# Mutating a nanobody against a carboxypeptidase regulatory-like domain protein

The target was a carboxypeptidase regulatory-like domain-containing protein from Planctomycetaceae, and the sequence used may represent only one domain of it.

Target sequence: MRNRSGLLLLLVMLLCYGCGQPDDRLPTARVTGTIAFDGTPLTSGNIMFFPVSGGKHAVGMIGEDGAFHLSTYESGDGAVPGKHKVVIQVSHGSPDGTAVPVKTSSIPAKYSQRDTTTLTAEVAAEGANKLNLNMQP

Its binding site combined a patch of strands with neighboring loops. The binder was a 118-residue nanobody, numbered here sequentially rather than by an antibody scheme.

Starting nanobody: QVQLVESGGGLVQPGGSLRLSCVASGFTLSKYNMNWFRQAPGKEREFVAGVGRREDVTYYADSVKGRFTVSRDDAKNTVYLQMNSLKPEDTGVYYCKRADPRRGSELWGQGTQVTVSS

This is the structural model for those sequences.
Amino acid sequence: MRNRSGLLLLLVMLLCYGCGQPDDRLPTARVTGTIAFDGTPLTSGNIMFFPVSGGKHAVGMIGEDGAFHLSTYESGDGAVPGKHKVVIQVSHGSPDGTAVPVKTSSIPAKYSQRDTTTLTAEVAAEGANKLNLNMQP
Amino acid sequence: QVQLVESGGGLVQPGGSLRLSCVASGFTLSKYNMNWFRQAPGKEREFVAGVGRREDVTYYADSVKGRFTVSRDDAKNTVYLQMNSLKPEDTGVYYCKRADPRRGSELWGQGTQVTVSS
């Protein structure tokens, strides 16, 4: 017995899986980690990963013990693989009396701009990326 | 009273190894991020290595990556710095530091001398 109608339906279903929205999205890999200044974790602010070879940058919020996770297209999807320039946007301490972050005046301004940052990271295409990043004076 | 005491320094030939210890007294080590700094004569103190409250969170200066390993043993209230493949430029006084991101205040040990020389 040949089921040519079933085969045609499977081919159409397979083609429709590939016929999603036109997009220019690159594959991403999961990225989590921590960010510190001279070994003292930040407690707030934002971290951004700008891929050197092109593509959309990733963003994460810096939380407790400097922890962050990156999102590029969707929450938690990570960053495109390859080398990135890393930018840190620090914030001042909380006015509500919670933990006092590292003073922003001691963190060099070079880390706050894509063109000046010396902080880099490598994102592997496979596996989970757990990165412990450190800024220096 | 609260203090950090470093030990394990000494004179070693290039390519040799040393293990530094930093013993905490008067506080619970497990609540803090712990760092190693060093100071060569005529230079400012520089960051060497750090270990977070979670022992798998470690940081290294670029000059020591792959040669130095920082670790903690919270049951012994002690931080270690394993230094391998030592170079003359690693010479200096090594300080243990307790970091507190919430207060911005710091506690330093008195240091231990490391000398890498033929």
């Amino acid at each position: 017995m040949r089921n040519r109608s079933g085969l045609l339906l499977l081919l159409v279903m397979l083609l429709c899986y590939g016929c999603g929205q036109p997009d220019d999205r690159l594959p991403t890999a999961r990225v989590t980690g921590t960010i510190a200044f001279d070994g003292t974790p930040l407690t707030s602010g934002n971290i951004m990963f700008f891929p050197v070879s092109g593509g959309k940058h990733a963003v994460g919020m810096i939380g407790e013990d400097g922890a962050f996770h990156l999102s590029t297209y969707e929450s938690g999807d990570g960053a495109v693989p390859g080398k990135h320039k890393v930018v840190i946007q620090v914030s001042h301490g909380s006015p509500d009396g919670t933990a006092v972050p590292v003073k922003t005046s001691s963190i060099p301004a070079k880390y706050s701009q894509r063109d000046t940052t010396t902080l880099t990271a490598e994102v592997a295409a496979e596996g989970a990326n757990k990165l412990n990043l450190n800024m220096q004076p | 009273q609260v203090q950090l005491v470093e030990s394990g320094g000494g004179l070693v030939q290039p390519g040799g190894s040393l293990r530094l210890s930093c013993v905490a007294s008067g506080f619970t080590l497990s609540k803090y991020n712990m760092n190693w700094f060093r100071q060569a004569p005529g230079k400012e103190r520089e960051f060497v290595a750090g270990v977070g409250r979670r022992e798998d969170v470690t940081y290294y200066a670029d000059s020591v990556k792959g040669r130095f390993t920082v670790s903690r043993d919270d049951a012994k209230n002690t931080v270690y710095l394993q230094m391998n493949s030592l170079k003359p430029e690693d010479t200096g006084v090594y300080y243990c530091k307790r970091a507190d991101p919430r207060r911005g205040s710091e506690l330093w040990g008195q240091g231990t001398q490391v000398t890498v020389s033929s």

All structures and outcomes below came from computation, and none was measured at the bench.

At the start, the binder's CDR2 lay against the target's strands and formed salt bridges to target Asp65 and Lys130. CDR1, CDR3 and the framework residues Phe37 and Phe47 met the target loop running from Asp38 to Thr43. Each mutant was built on, and compared with, the best design so far, called the working design.

## CDR2 and the target's strands

G52L rendered the binder far less potent at binding the target in the prediction. Binder Gly52, in CDR2, had made no consistent contact with the target, yet with leucine the complex could not be placed reliably. Glycine takes little room and permits unusual backbone angles, so leucine may have crowded or reshaped the loop.

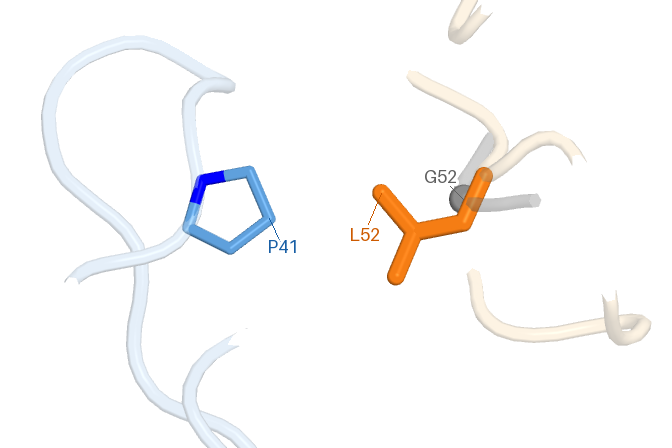
G52L is shown near target Pro41, with the old side chain in gray, the new one in orange and target residues in blue. These views use one predicted model apiece and draw its polar contacts as dashes; the discussion ignores those that don't recur across predictions.

Predicted affinity after Y59I stood far below that of the working design. Binder Tyr59, also in CDR2, had hydrogen-bonded to target Thr34 and rested against Ala36, Asn132, Leu133 and Asn134. Isoleucine gave no dependable binding arrangement. It has neither a broad ring to cover the strands nor a hydroxyl to offer Thr34, and either loss could have mattered.

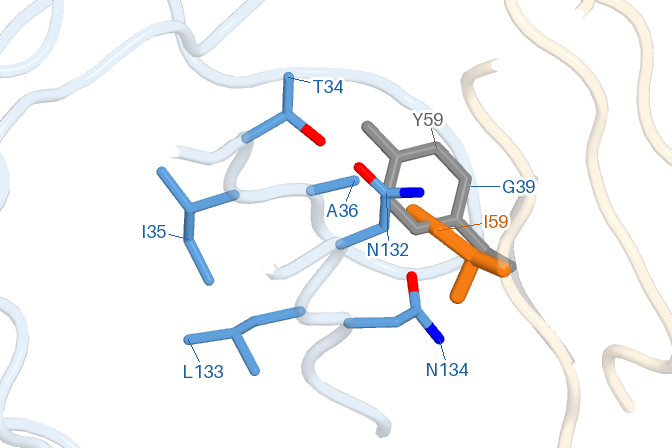
Y59I, laid onto the earlier design's pose, is shown with target Thr34, Ala36 and Asn132 to Asn134.

## CDR1 and CDR2 across the site

The N33L mutant was predicted to be affinity-lowering. In CDR1, both the original Asn33 and the new leucine lay against target Pro41. Elsewhere, binder Asp56 gained a backbone hydrogen bond to target Asn132, but binder Asn35 lost its hydrogen bond to the backbone of target Asp38, and binder Pro101 left target Thr40. A nonpolar group should suit proline, so leucine's bulk may have been the problem, nudging its neighbors out of place.

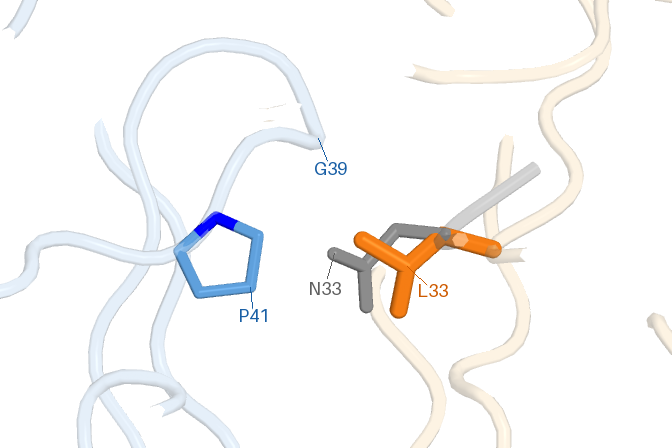
N33L is shown beside target Gly39 and Pro41.

The computed verdict on R53N was greatly reduced binding. Binder Arg53, in CDR2, had formed a salt bridge with target Asp65, and the mutant had no trustworthy modelled position on the target. Asparagine is neutral and much shorter, so it probably could not replace that charge pairing.

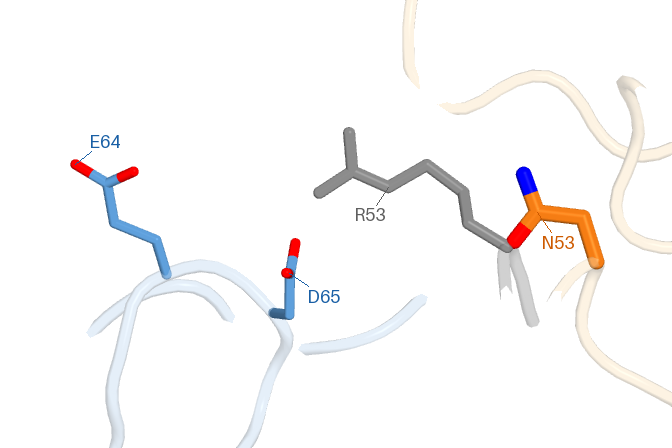
R53N is shown with target Glu64 and Asp65.

The modelled effect of V57N on binding was strongly detrimental. Binder Val57, in CDR2, had leaned on target Thr34, whereas asparagine left the docking uncertain. The two side chains are similar in size, which suggested that this spot needed valine's nonpolar, branched surface more than a polar amide.

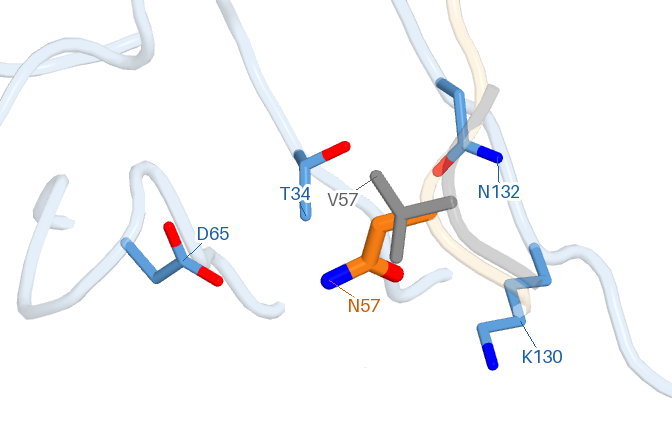
V57N is shown with target Thr34, Asp65, Lys130 and Asn132.

Y59H made the binder a far weaker predicted partner for the target. Tyrosine's hydrogen bond to target Thr34 and its coverage of the strands gave way to a complex that could not be modelled with confidence. Histidine is aromatic and can hydrogen-bond, but its smaller, more polar ring probably could not do both jobs at this distance.

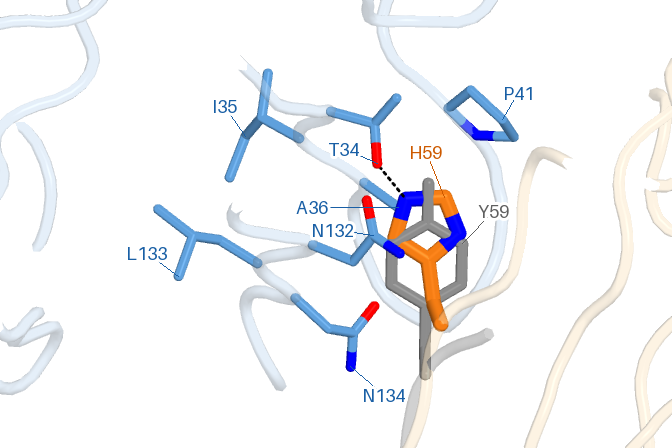
Y59H is shown with target Thr34, Ala36 and Asn132 to Asn134.

## CDR3, the target loops and the strand patch

Computed affinity after P101Y fell below that of the working design. Binder Pro101, in CDR3, had nestled against target Thr40 and Thr43. Tyrosine only grazed those residues, along with target Pro41 and the stretch from Val100 to Val102. A compact ring that also stiffens the backbone seemed to fit better than a large one making glancing contacts.

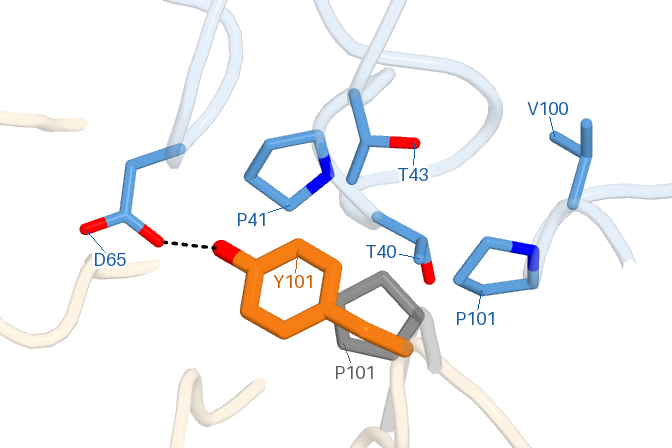
P101Y is shown with target Thr40, Pro41, Thr43, Val100 and Pro101.

The G104N mutant was predicted to be affinity-enhancing, and it became the working design. Neither glycine nor asparagine at this CDR3 position touched the target consistently, so the contacts did not explain the gain. One possibility was that replacing a flexible glycine steadied the loop.

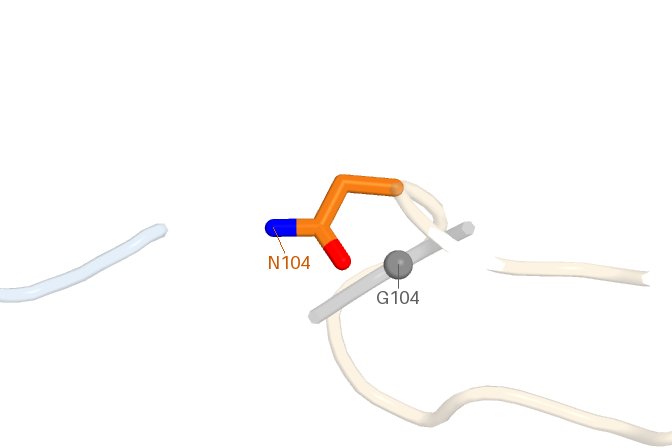
G104N is shown with the old binder laid onto the new pose and no target residue close enough to draw.

For Y59R, the predicted verdict was sharply reduced binding. Where binder Tyr59 had spanned the strands from target Thr34 to Asn134, arginine produced no credible docked arrangement. It has length and hydrogen-bond donors, but a flexible, charged chain was probably a poor substitute for a rigid ring on this uncharged patch.

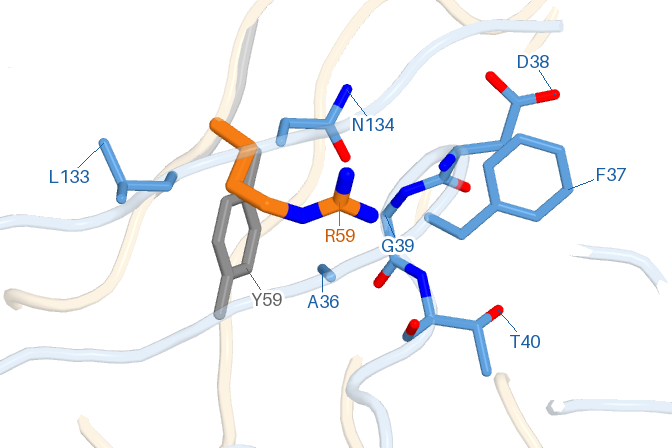
Y59R, laid onto the earlier design's pose, is shown with target Ala36, Asp38, Gly39, Leu133 and Asn134.

The effect of P101L on predicted binding was detrimental. Leucine kept the contact that binder Pro101 had made with target Thr40, but lost the one with Thr43. Together with the tyrosine result, this suggested that proline's shape or backbone constraint counted for more than added hydrophobic surface.

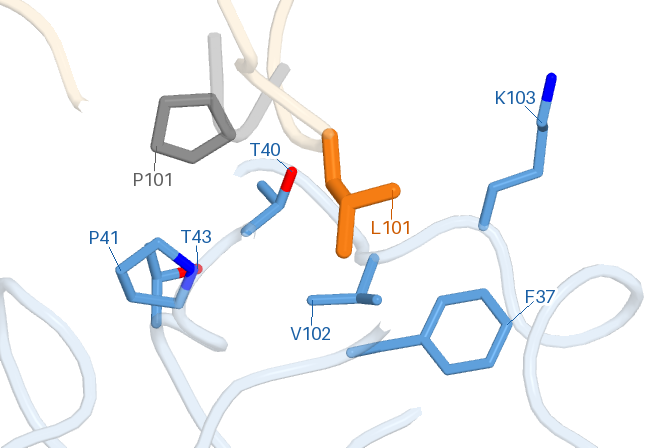
P101L is shown with target Thr40, Pro41, Thr43, Val102 and Lys103.

## The Pro41 and Thr34 contacts

N33R left the binder much less potent in the computed comparison. Binder Asn33 had sat against target Pro41, and with arginine no reliable complex emerged. Proline offers no charge to pair with, and a long side chain may have overfilled a space in which leucine already seemed awkward.

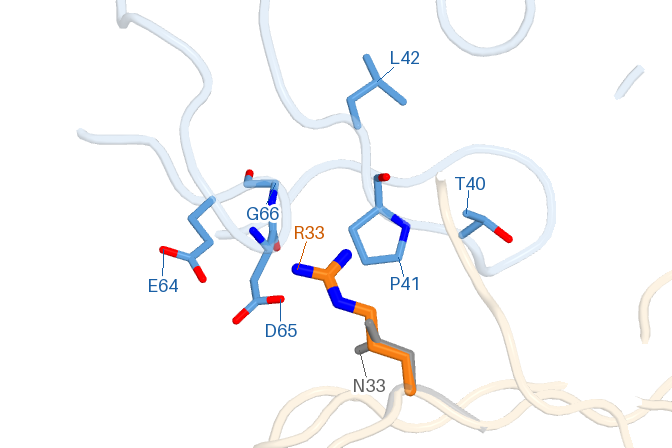
N33R, laid onto the earlier design's pose, is shown with target Thr40, Pro41, Leu42, Glu64 and Asp65.

Expected affinity after Y59M stood far below that of the working design. Methionine is hydrophobic and adaptable, but it gave no convincing placement to succeed tyrosine's fit against the target strands. Like isoleucine, histidine and arginine, it lacks the combination of a broad ring and a terminal hydroxyl, which this surface appeared to need.

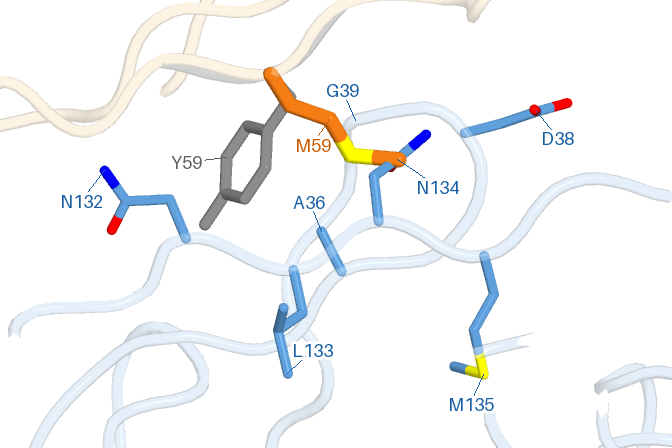
Y59M, laid onto the earlier design's pose, is shown with target Ala36 and Asn132 to Met135.

The N33V mutant came out as affinity-enhancing in the prediction, and it joined G104N in the working design. Valine lay against target Pro41, just as binder Asn33 had, so the gain did not come from a new partner. A short nonpolar side chain plausibly matched the proline ring better than an amide did, without the longer reach of leucine or arginine.

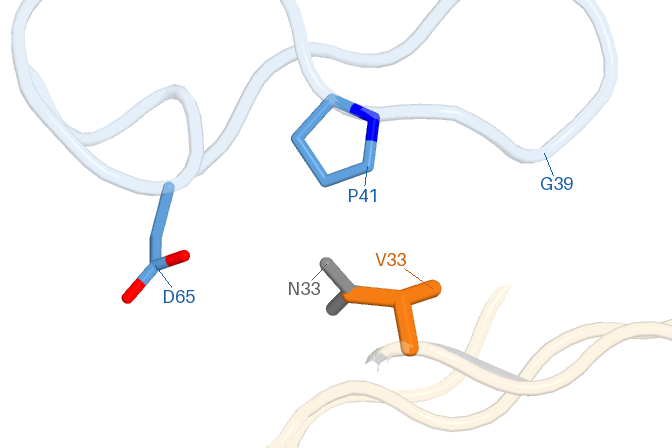
N33V is shown with target Gly39, Pro41 and Asp65.

## Charged residues in CDR2 and CDR3

The modelled verdict on D56K was severely reduced binding. Binder Asp56, in CDR2, had paired with target Lys130 in the starting design, but by now it only brushed Asn132, as did the new lysine. Binder Arg54 also moved away from the like charge of Lys130, which should not in itself have been harmful, so the contacts did not account for the drop. Adding positive charge beside binder Arg53 and Arg54, near a target lysine, may have unsettled the loop.

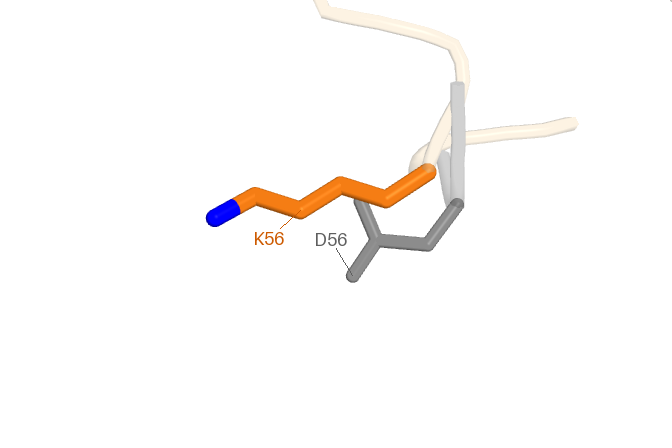
D56K is shown with no target residue close enough to draw.

The computed effect of R103H on binding was unfavorable. Binder Arg103, in CDR3, had lain against target Lys103, whereas histidine made no lasting contact. Binder Glu106 gained a salt bridge to that lysine, but this did not compensate. Arginine and lysine share a positive charge, so arginine's value probably lay in its reach and packing surface.

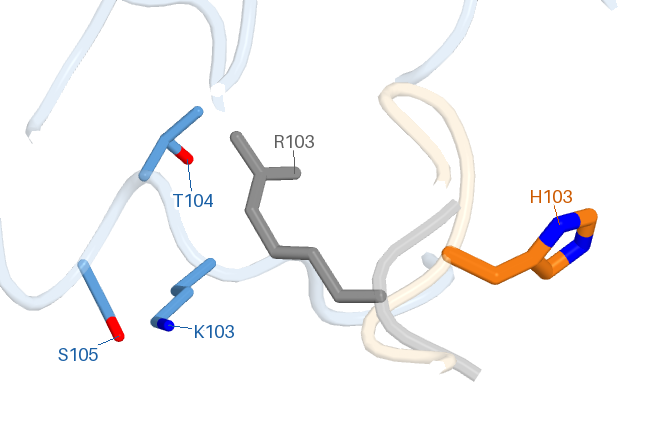
R103H is shown with target Lys103, Thr104 and Ser105.

## The interface as a whole

The best design overall carried N33V+G104N. Its predicted binding was far better than that of the starting nanobody, and its interface was modelled with confidence.

Final nanobody: QVQLVESGGGLVQPGGSLRLSCVASGFTLSKYVMNWFRQAPGKEREFVAGVGRREDVTYYADSVKGRFTVSRDDAKNTVYLQMNSLKPEDTGVYYCKRADPRRNSELWGQGTQVTVSS

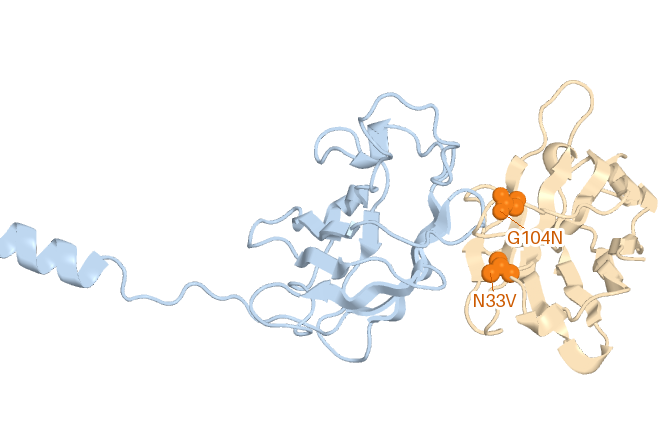
The whole final complex is shown with the target in pale blue, the binder in pale orange and the side chains that differ from the start as orange spheres.

On the target's strands, the predictions favored binder Tyr59, which hydrogen-bonded to Thr34 and covered Ala36 and Asn132 to Asn134, with nonpolar Val57 alongside. They also favored a long, positive side chain at binder position 53, where arginine finally bridged to both target Glu64 and Asp65.

Against target Pro41, the preference at binder position 33 was for a small nonpolar residue, valine. The rest of that target loop was held by binder Asn35, now hydrogen-bonded to the Gly39 backbone, and by Phe37, Phe47 and Ala99, although none of these was varied. In CDR3, the predictions favored Arg103 against target Lys103, along with Pro101 and Asn104, even though neither was among the final design's main contacts.

In the binder, the predictions argued against bulk at position 52, larger side chains at 33 and 101, shorter ones at 53 and 103, a positive charge at 56, a polar amide at 57, and every tested replacement for Tyr59.